Designing a minibinder against phosphoribosyl-ATP pyrophosphatase

The target is a bacterial phosphoribosyl-ATP pyrophosphatase.

Target sequence: MTEQNHILDAVYGVILARKATQTENSYTASLMRKGLDSVLKKVGEEATELVIAGKGGVADEVVYEAADLFFHTLLLLSYQDIPLERVYTELRRRFGISGIDEKNSRTT

Starting binder sequence: GSEEDLRRTERLLAEFKATGKPEETLEALKNIIDAAHFRLQEVKESGDGDKEAKREIRAVIAAALQAIVEMKQYVRAGKGEVSPKMKILLV

This is the structural model for those sequences.
Amino acid sequence: MTEQNHILDAVYGVILARKATQTENSYTASLMRKGLDSVLKKVGEEATELVIAGKGGVADEVVYEAADLFFHTLLLLSYQDIPLERVYTELRRRFGISGIDEKNSRTT
Amino acid sequence: GSEEDLRRTERLLAEFKATGKPEETLEALKNIIDAAHFRLQEVKESGDGDKEAKREIRAVIAAALQAIVEMKQYVRAGKGEVSPKMKILLV
């Protein structure tokens, strides 16, 4: 139940599919073919864009750049064969959520 | 353009719900997302700051991703036919 249809799961699924199929016109596959340094560079660039947007004070711009950063972070995870679930597990560990979710998930 | 892709996204989701052709629909939605990401990167690299163009492209990405989420929910609810290959793709 904690792995339900979260939008980040959909994004990760698209990225994983494109990595596996090596579709020629895929942005994801194209960036991965350039190698780890290129992927890391994009993550850094989008993080910088988010900082600039935050400085600008326009909420929509912050949201847009945060989403761009999330996308490229997920792309990095896929590139390095790190399941997105491991990030979820770490966050649940920090917030103590898994015990509560276990109780509720058994009744639904 | 973006408006055409938004309409196509809506048609793809409706067609999936009516016919249960998840693999073709999913692949078409992923292609829309890929093309939109290429366009978005091009606009960002141009440096012209065309906020309306970026907003429109991002709306396409959001709509196509939301359509994928709805497909996953539809499948998990036991609706629509799902092949073993599709189950892997919807993970």
């Amino acid at each position: 139940m904690t792995e339900q249809n979260h939008i980040l799961d959909a994004v990760y699924g698209v990225i994983l599919a494109r990595k596996a199929t090596q579709t020629e016109n895929s942005y994801t596959a194209s960036l991965m073919r350039k190698g780890l340094d290129s992927v890391l560079k994009k993550v850094g660039e989008e993080a910088t864009e988010l900082v600039i947007a935050g400085k600008g004070g326009v909420a929509d711009e912050v949201v847009y750049e945060a989403a761009d950063l999330f996308f490229h972070t997920l792309l990095l995870l896929s590139y390095q064969d790190i399941p997105l679930e491991r990030v979820y597990t770490e966050l649940r560990r920090r917030f103590g959520i898994s015990g509560i979710d276990e109780k509720n998930s058994r009744t639904t | 353009g973006s408006e055409e892709d938004l309409r196509r996204t809506e048609r793809l989701l409706a067609e999936f719900k009516a016919t249960g052709k998840p693999e073709e629909t999913l692949e078409a939605l992923k292609n829309i997302i890929d093309a939109a990401h290429f366009r978005l990167q091009e606009v960002k690299e141009s440096g012209d700051g065309d906020k309306e163009a970026k907003r429109e492209i991002r709306a396409v990405i959001a709509a196509a991703l939301q359509a994928i989420v709805e497909m996953k929910q539809y499948v998990r609810a036991g609706k629509g036919e799902v092949s073993p290959k599709m189950k892997i793709l919807l993970v």

Every structure and outcome here is a computed prediction, not a laboratory measurement.

Q: What does K30M/V69L, in helices 2 and 3, do to the starting binder?

A: The design is predicted to bind far more tightly and becomes the reference, the design on which new mutations are made and judged. M30 lies against target V14, A17 and R18, as the lysine did, and L69 keeps the contact with target I7. Methionine plausibly suits this partly nonpolar patch and removes a positive charge beside R18. Elsewhere, binder R76 gains a hydrogen bond to target N5, while binder I88 and L89 reach target A17 and G13. Neither mutation can take the credit alone.

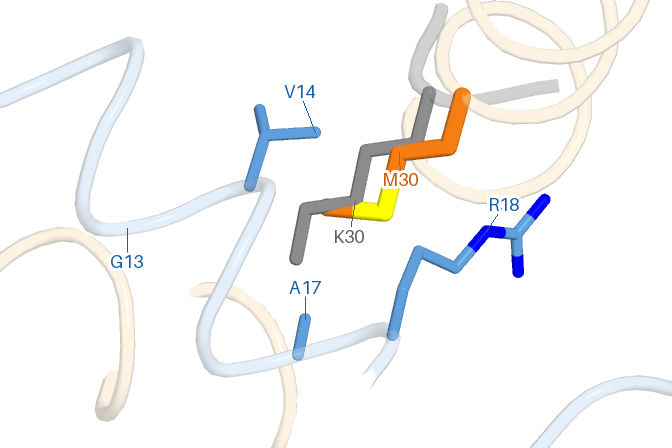
K30M is shown with the old side chain in gray, the new one in orange, and target G13, V14, A17 and R18 in blue. In every panel, a dashed line is a polar contact in that particular model; a bond that most other predictions lack is treated as absent in the text.

Q: How does N31D/L40F/R76E compare with this reference?

A: It is computed to be strongly unfavorable and is dropped. D31 turns a hydrogen bond with target R18 into a salt bridge, and F40, like the leucine, only grazes target D68. E76 gives up the contacts with target Q4 and N5. Binder K44 also loses its salt bridges to target E65 and D68 and sits near the positive target K42, a disturbance that may contribute to the loss.

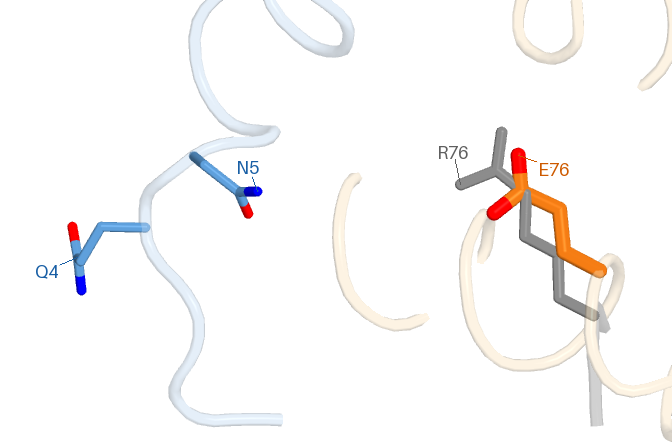
Binder mutation R76E is shown with target Q4 and N5.

Q: What about N31D/K44R/K72R?

A: Predicted binding is much weaker, so the reference stands. D31 again pairs with target R18, R44 keeps the lysine's salt bridges to target E46, E65 and D68, and position 72 trades glancing contact with target Q4 and A10 for a hydrogen bond to N5. These contacts look reasonable and do not explain the result.

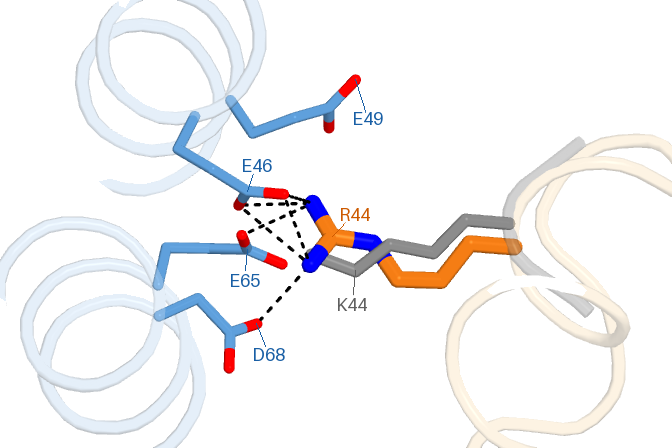
Binder mutation K44R is shown with target E46, E49, E65 and D68.

Q: What happens with K72I alone, in helix 3?

A: The mutation is computed to be favorable and joins the reference. The lysine skims target Q4 and A10, and the isoleucine skims only A10, so no new contact accounts for the gain. Perhaps an uncharged side chain is easier to accommodate at the rim of a nonpolar patch.

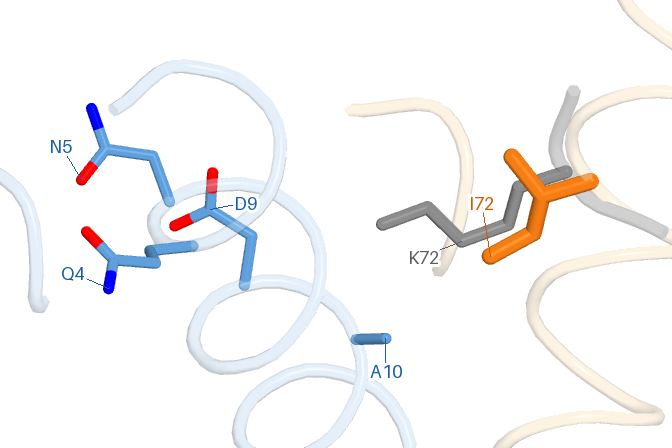
Binder mutation K72I appears with target Q4, N5, D9 and A10.

Q: How does the binder respond to K44H, in helix 2?

A: It is predicted to bind more weakly, and K44 stays. The lysine forms salt bridges with target E46, E65 and D68, whereas histidine only brushes target E45 and E49. Shorter and mostly neutral, histidine is probably a poor partner for this acidic cluster. A new salt bridge from binder R55 to target E61 apparently does not compensate.

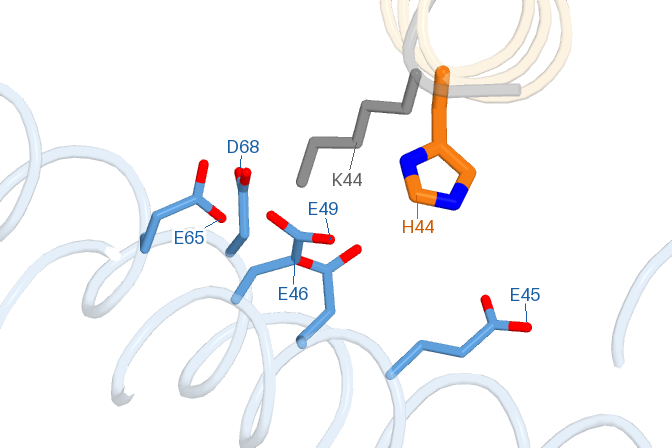
Binder mutation K44H is drawn with target E45, E46, E49, E65 and D68.

Q: What does D34P do in the same helix?

A: It is computed to be highly unfavorable and is discarded. D34 forms a salt bridge with target R18 and hydrogen bonds with target S26 and the backbone of Y27. With proline, the binder cannot be placed reliably on the target, so its contacts are unknown. Proline cannot supply those polar interactions and tends to disrupt helices, and either effect could matter.

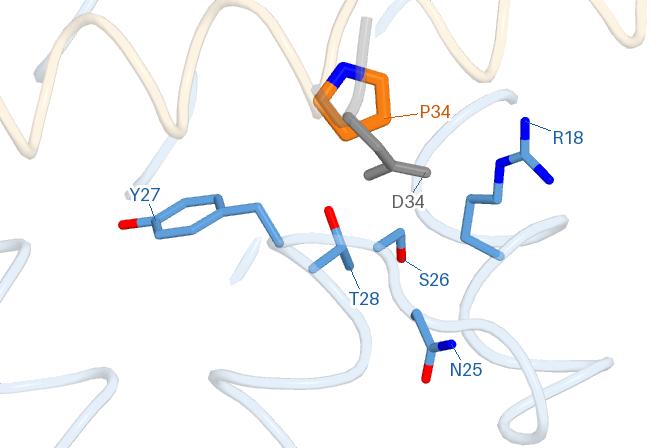
Binder mutation D34P is shown with target R18, N25, S26, Y27 and T28.

Q: What follows from the charge reversal K44E?

A: Weaker binding is predicted, and the reference is unchanged. E44 finds a salt bridge with target K42, but puts a negative charge beside the lysine's former partners, E46, E65 and D68. Binder Q41 also loses its hydrogen bond to target K42, although binder D34 gains contact with target Y27. Together with K44H, this suggests that the site prefers a positive side chain.

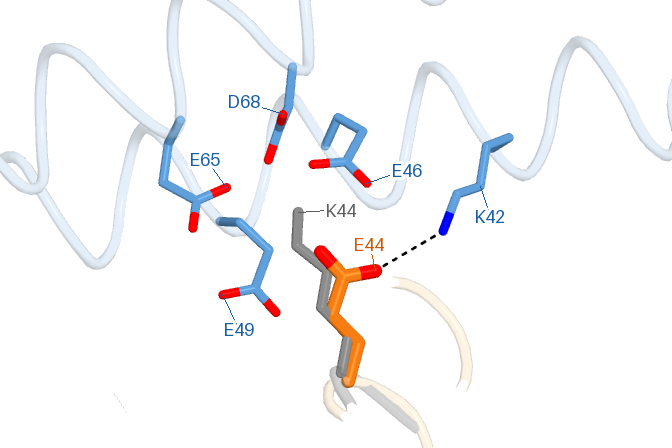
Binder mutation K44E appears with target K42, E46, E49, E65 and D68.

Q: How does M30L/N31D/Q41E, all in helix 2, fare?

A: The combination is computed to be unfavorable and is not kept. L30 still meets target V14 and R18 but loses A17, and D31 pairs with R18. E41 replaces a hydrogen bond to target K42 with a salt bridge and rests against target Y27, yet also lies near the acidic target E45 and E46. Repulsion or lost packing may outweigh the new salt bridges, including one from binder R55 to target E61, but the trial cannot separate these causes.

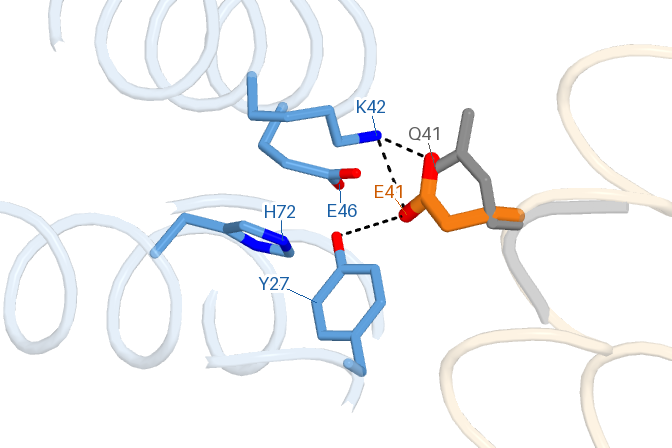
Binder mutation Q41E is drawn with target Y27, K42, E46 and H72.

Q: What is the effect of L65M/K85L/I88Y, spanning helices 3 and 4?

A: The design is predicted to bind more tightly and becomes the reference. Where L65 meets only target V11, M65 spreads across A10, V11 and V14. L85 lightly touches target A17 and T21, whereas the lysine has no lasting contact. Y88 keeps the isoleucine's contacts with target L16 and A17 and adds A20. Broader coverage of this largely nonpolar helix face probably helps, though each mutation's share is unknown.

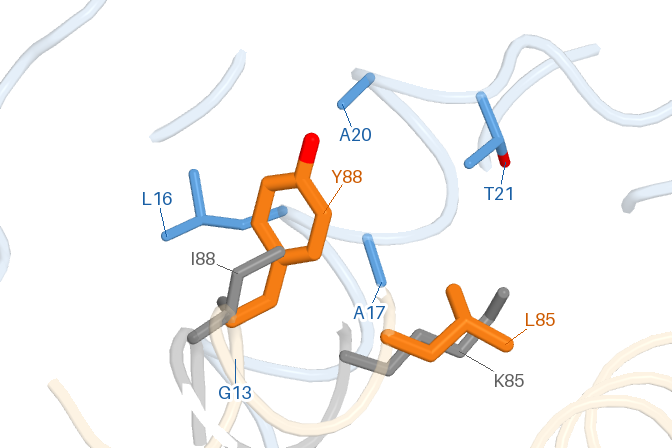
Binder mutations I88Y and K85L are shown with target G13, L16, A17, A20 and T21.

Q: Where does R76I, in helix 3, leave the design?

A: Predicted binding is about the same, and the reference keeps R76. The hydrogen bond to target N5 gives way to packing against target M1. Either these interactions are of similar worth, or this edge of the interface contributes little.

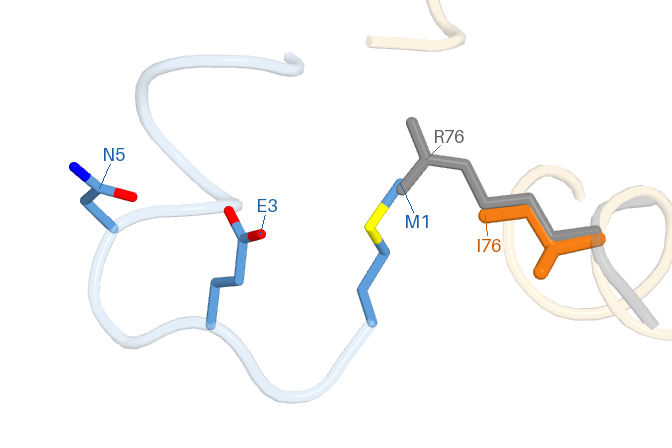
Binder mutation R76I appears with target M1, E3 and N5.

Q: What comes of F38L/K44R/R76K?

A: This variant is predicted to bind more weakly and is set aside. F38 lies against target S26 and Y27, while the smaller leucine reaches only Y27. R44 retains the salt bridges to target E46, E65 and D68, and K76 loses the hydrogen bond to target N5. Reduced packing at binder position 38 is a plausible cause, but it is not isolated here.

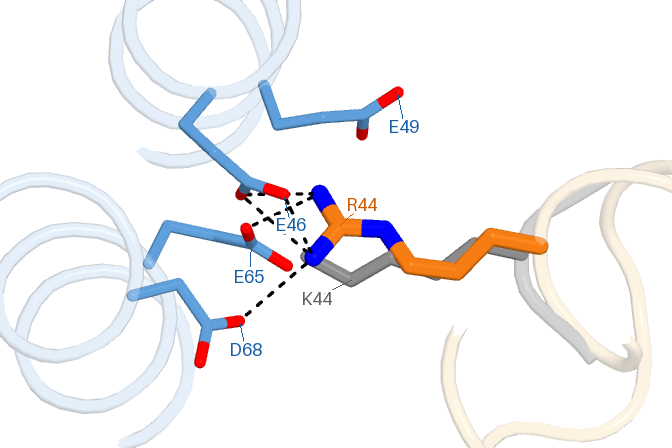
Binder mutation K44R is drawn with target E46, E49, E65 and D68.

Q: And the pair K44R/Y88S?

A: It is computed to be very unfavorable, leaving the reference as it is. The small, polar serine loses the tyrosine's packing against target L16, A17 and A20. R44 keeps the lysine's acidic partners but comes close to the positive target K42. Both the uncovered patch and the repulsion could contribute.

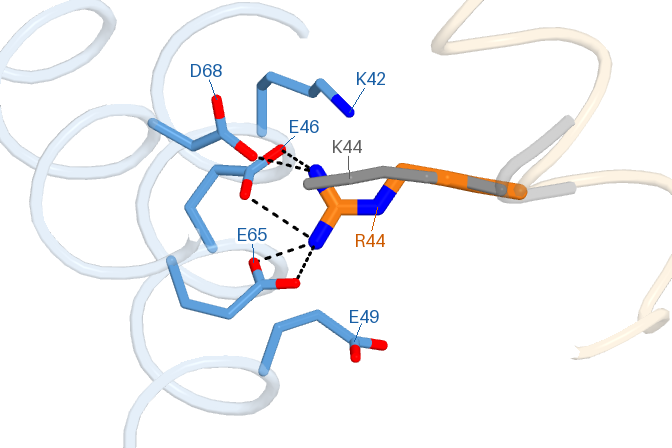
Binder mutation K44R is shown with target K42, E46, E49, E65 and D68.

Q: How does H37Y/K44R/R76A compare?

A: The prediction is weaker binding, so none of these mutations is carried forward. Y37 sits against target Y27 and F71, as the histidine does, and A76 loses the hydrogen bond to target N5. R44 keeps its salt bridge to target E46 but not those to E65 and D68, and now lies against target E49 and near K42. Arginine may fit this cluster less well than lysine, although the accompanying mutations leave that uncertain.

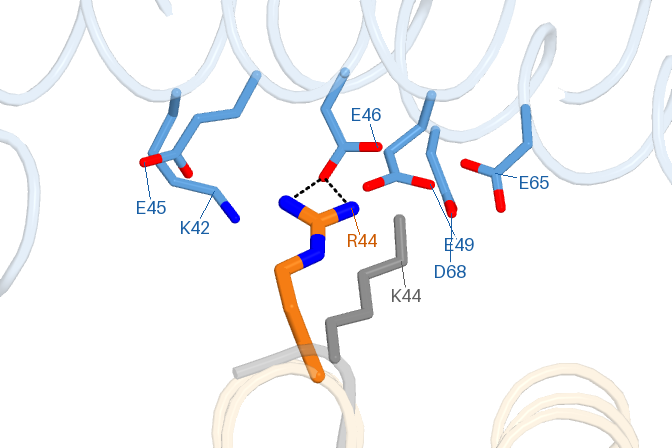
Binder mutation K44R appears with target K42, E45, E46, E49, E65 and D68.

Q: What does D34E/K44R/R58Y bring?

A: The design is predicted to bind far more weakly and is not adopted. E34 keeps hydrogen bonds to target S26 and the Y27 backbone and adds T28, but loses the salt bridge to target R18. Y58 still rests on target Y64, but replaces salt bridges to E65 and D68 with a hydrogen bond to D68. R44 keeps its salt bridges while again approaching target K42. The lost charge pairs may outweigh the gains, which include binder K51 pairing with target E61 and binder M65 reaching target I7.

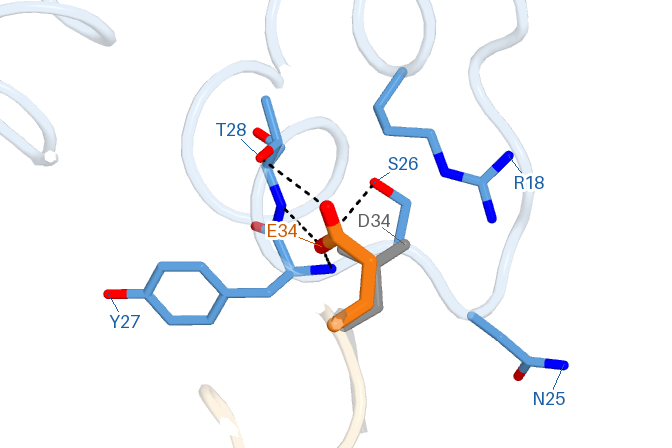
Binder mutation D34E is drawn with target R18, N25, S26, Y27 and T28.

Q: What happens when N31Q lengthens an amide side chain in helix 2?

A: The mutation is computed to be roughly neutral, and the reference keeps N31. The asparagine's hydrogen bond to target R18 dwindles to a faint contact. That bond seems to matter little, perhaps because binder E27 and D34 already engage R18.

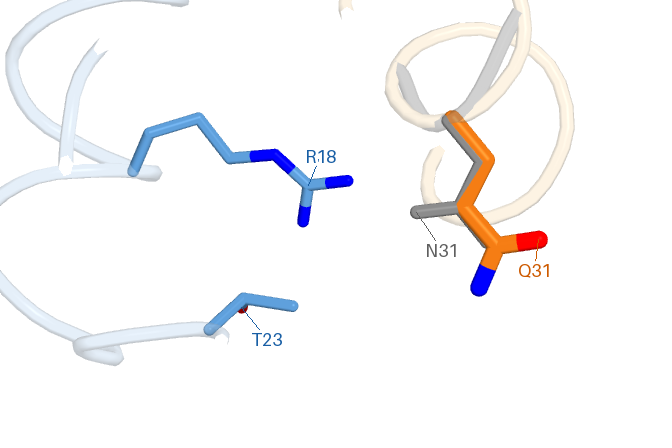
Binder mutation N31Q is shown with target R18 and T23.

Q: How does R58V, in helix 3, turn out?

A: Much weaker binding is predicted, and R58 stays. Valine still contacts target Y64, and binder K54 joins it there, but the salt bridges to target E65 and D68 are gone. Since this mutation stands alone, it points to the value of arginine's reach and charge, though valine's low helix propensity may add to the cost.

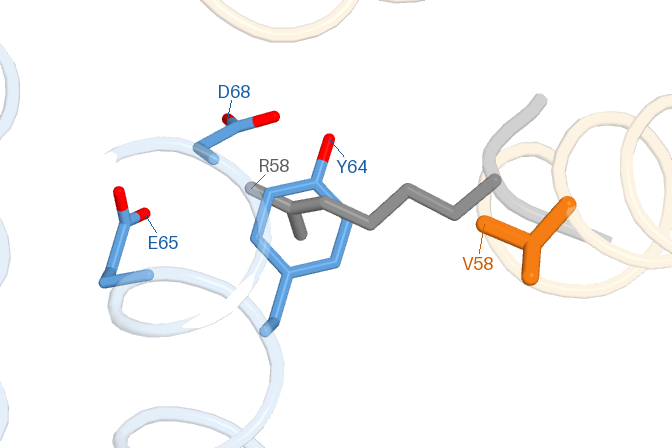
Binder mutation R58V appears with target Y64, E65 and D68.

The best design overall carries K30M/L65M/V69L/K72I/K85L/I88Y. It is predicted to bind far more tightly than the starting binder, and its interface is modelled with confidence.

Final binder sequence: GSEEDLRRTERLLAEFKATGKPEETLEALMNIIDAAHFRLQEVKESGDGDKEAKREIRAVIAAAMQAILEMIQYVRAGKGEVSPLMKYLLV

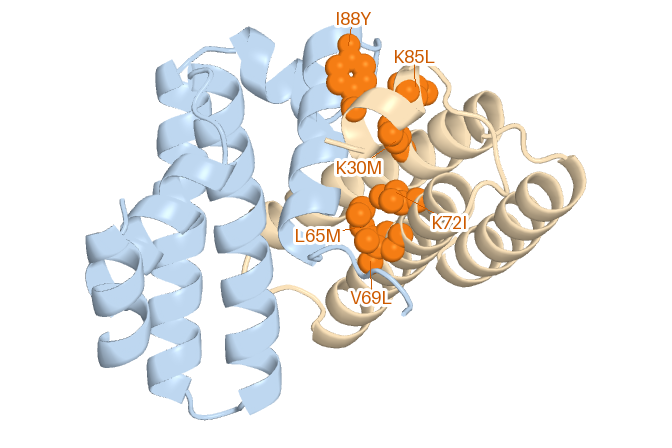
The whole final complex is shown with the target in pale blue, the binder in pale orange, and side chains that differ from the start as orange spheres.

The predictions favor a binder that covers the target helix from I7 to A20 with largely nonpolar side chains, here M30, M65, L69, Y88 and L89, with I72 at the rim. Apart from K72I, the gains come from grouped mutations, so they support the surface as a whole more than any single residue.

They also favor long, positive side chains at binder positions 44 and 58, with lysine facing target E46, E65 and D68, and arginine facing E65 and D68. Aspartate is preferred at binder position 34, where it links target R18, S26 and the Y27 backbone. Binder H37 and F38 place rings against target Y27, and binder Q41 offers target K42 a neutral hydrogen bond, though none of these is tested alone. Binder positions 31 and 76 tolerate glutamine and isoleucine, respectively.

In the binder, the predictions argue against proline at 34, histidine or glutamate at 44, and valine at 58. Every combination containing N31D, K44R or Q41E also loses, as do those that shrink F38 or Y88, although individual blame remains uncertain. On this target, keeping or adding a salt bridge is no guarantee of tighter predicted binding, so each one is best weighed alongside the neighboring charges and packing.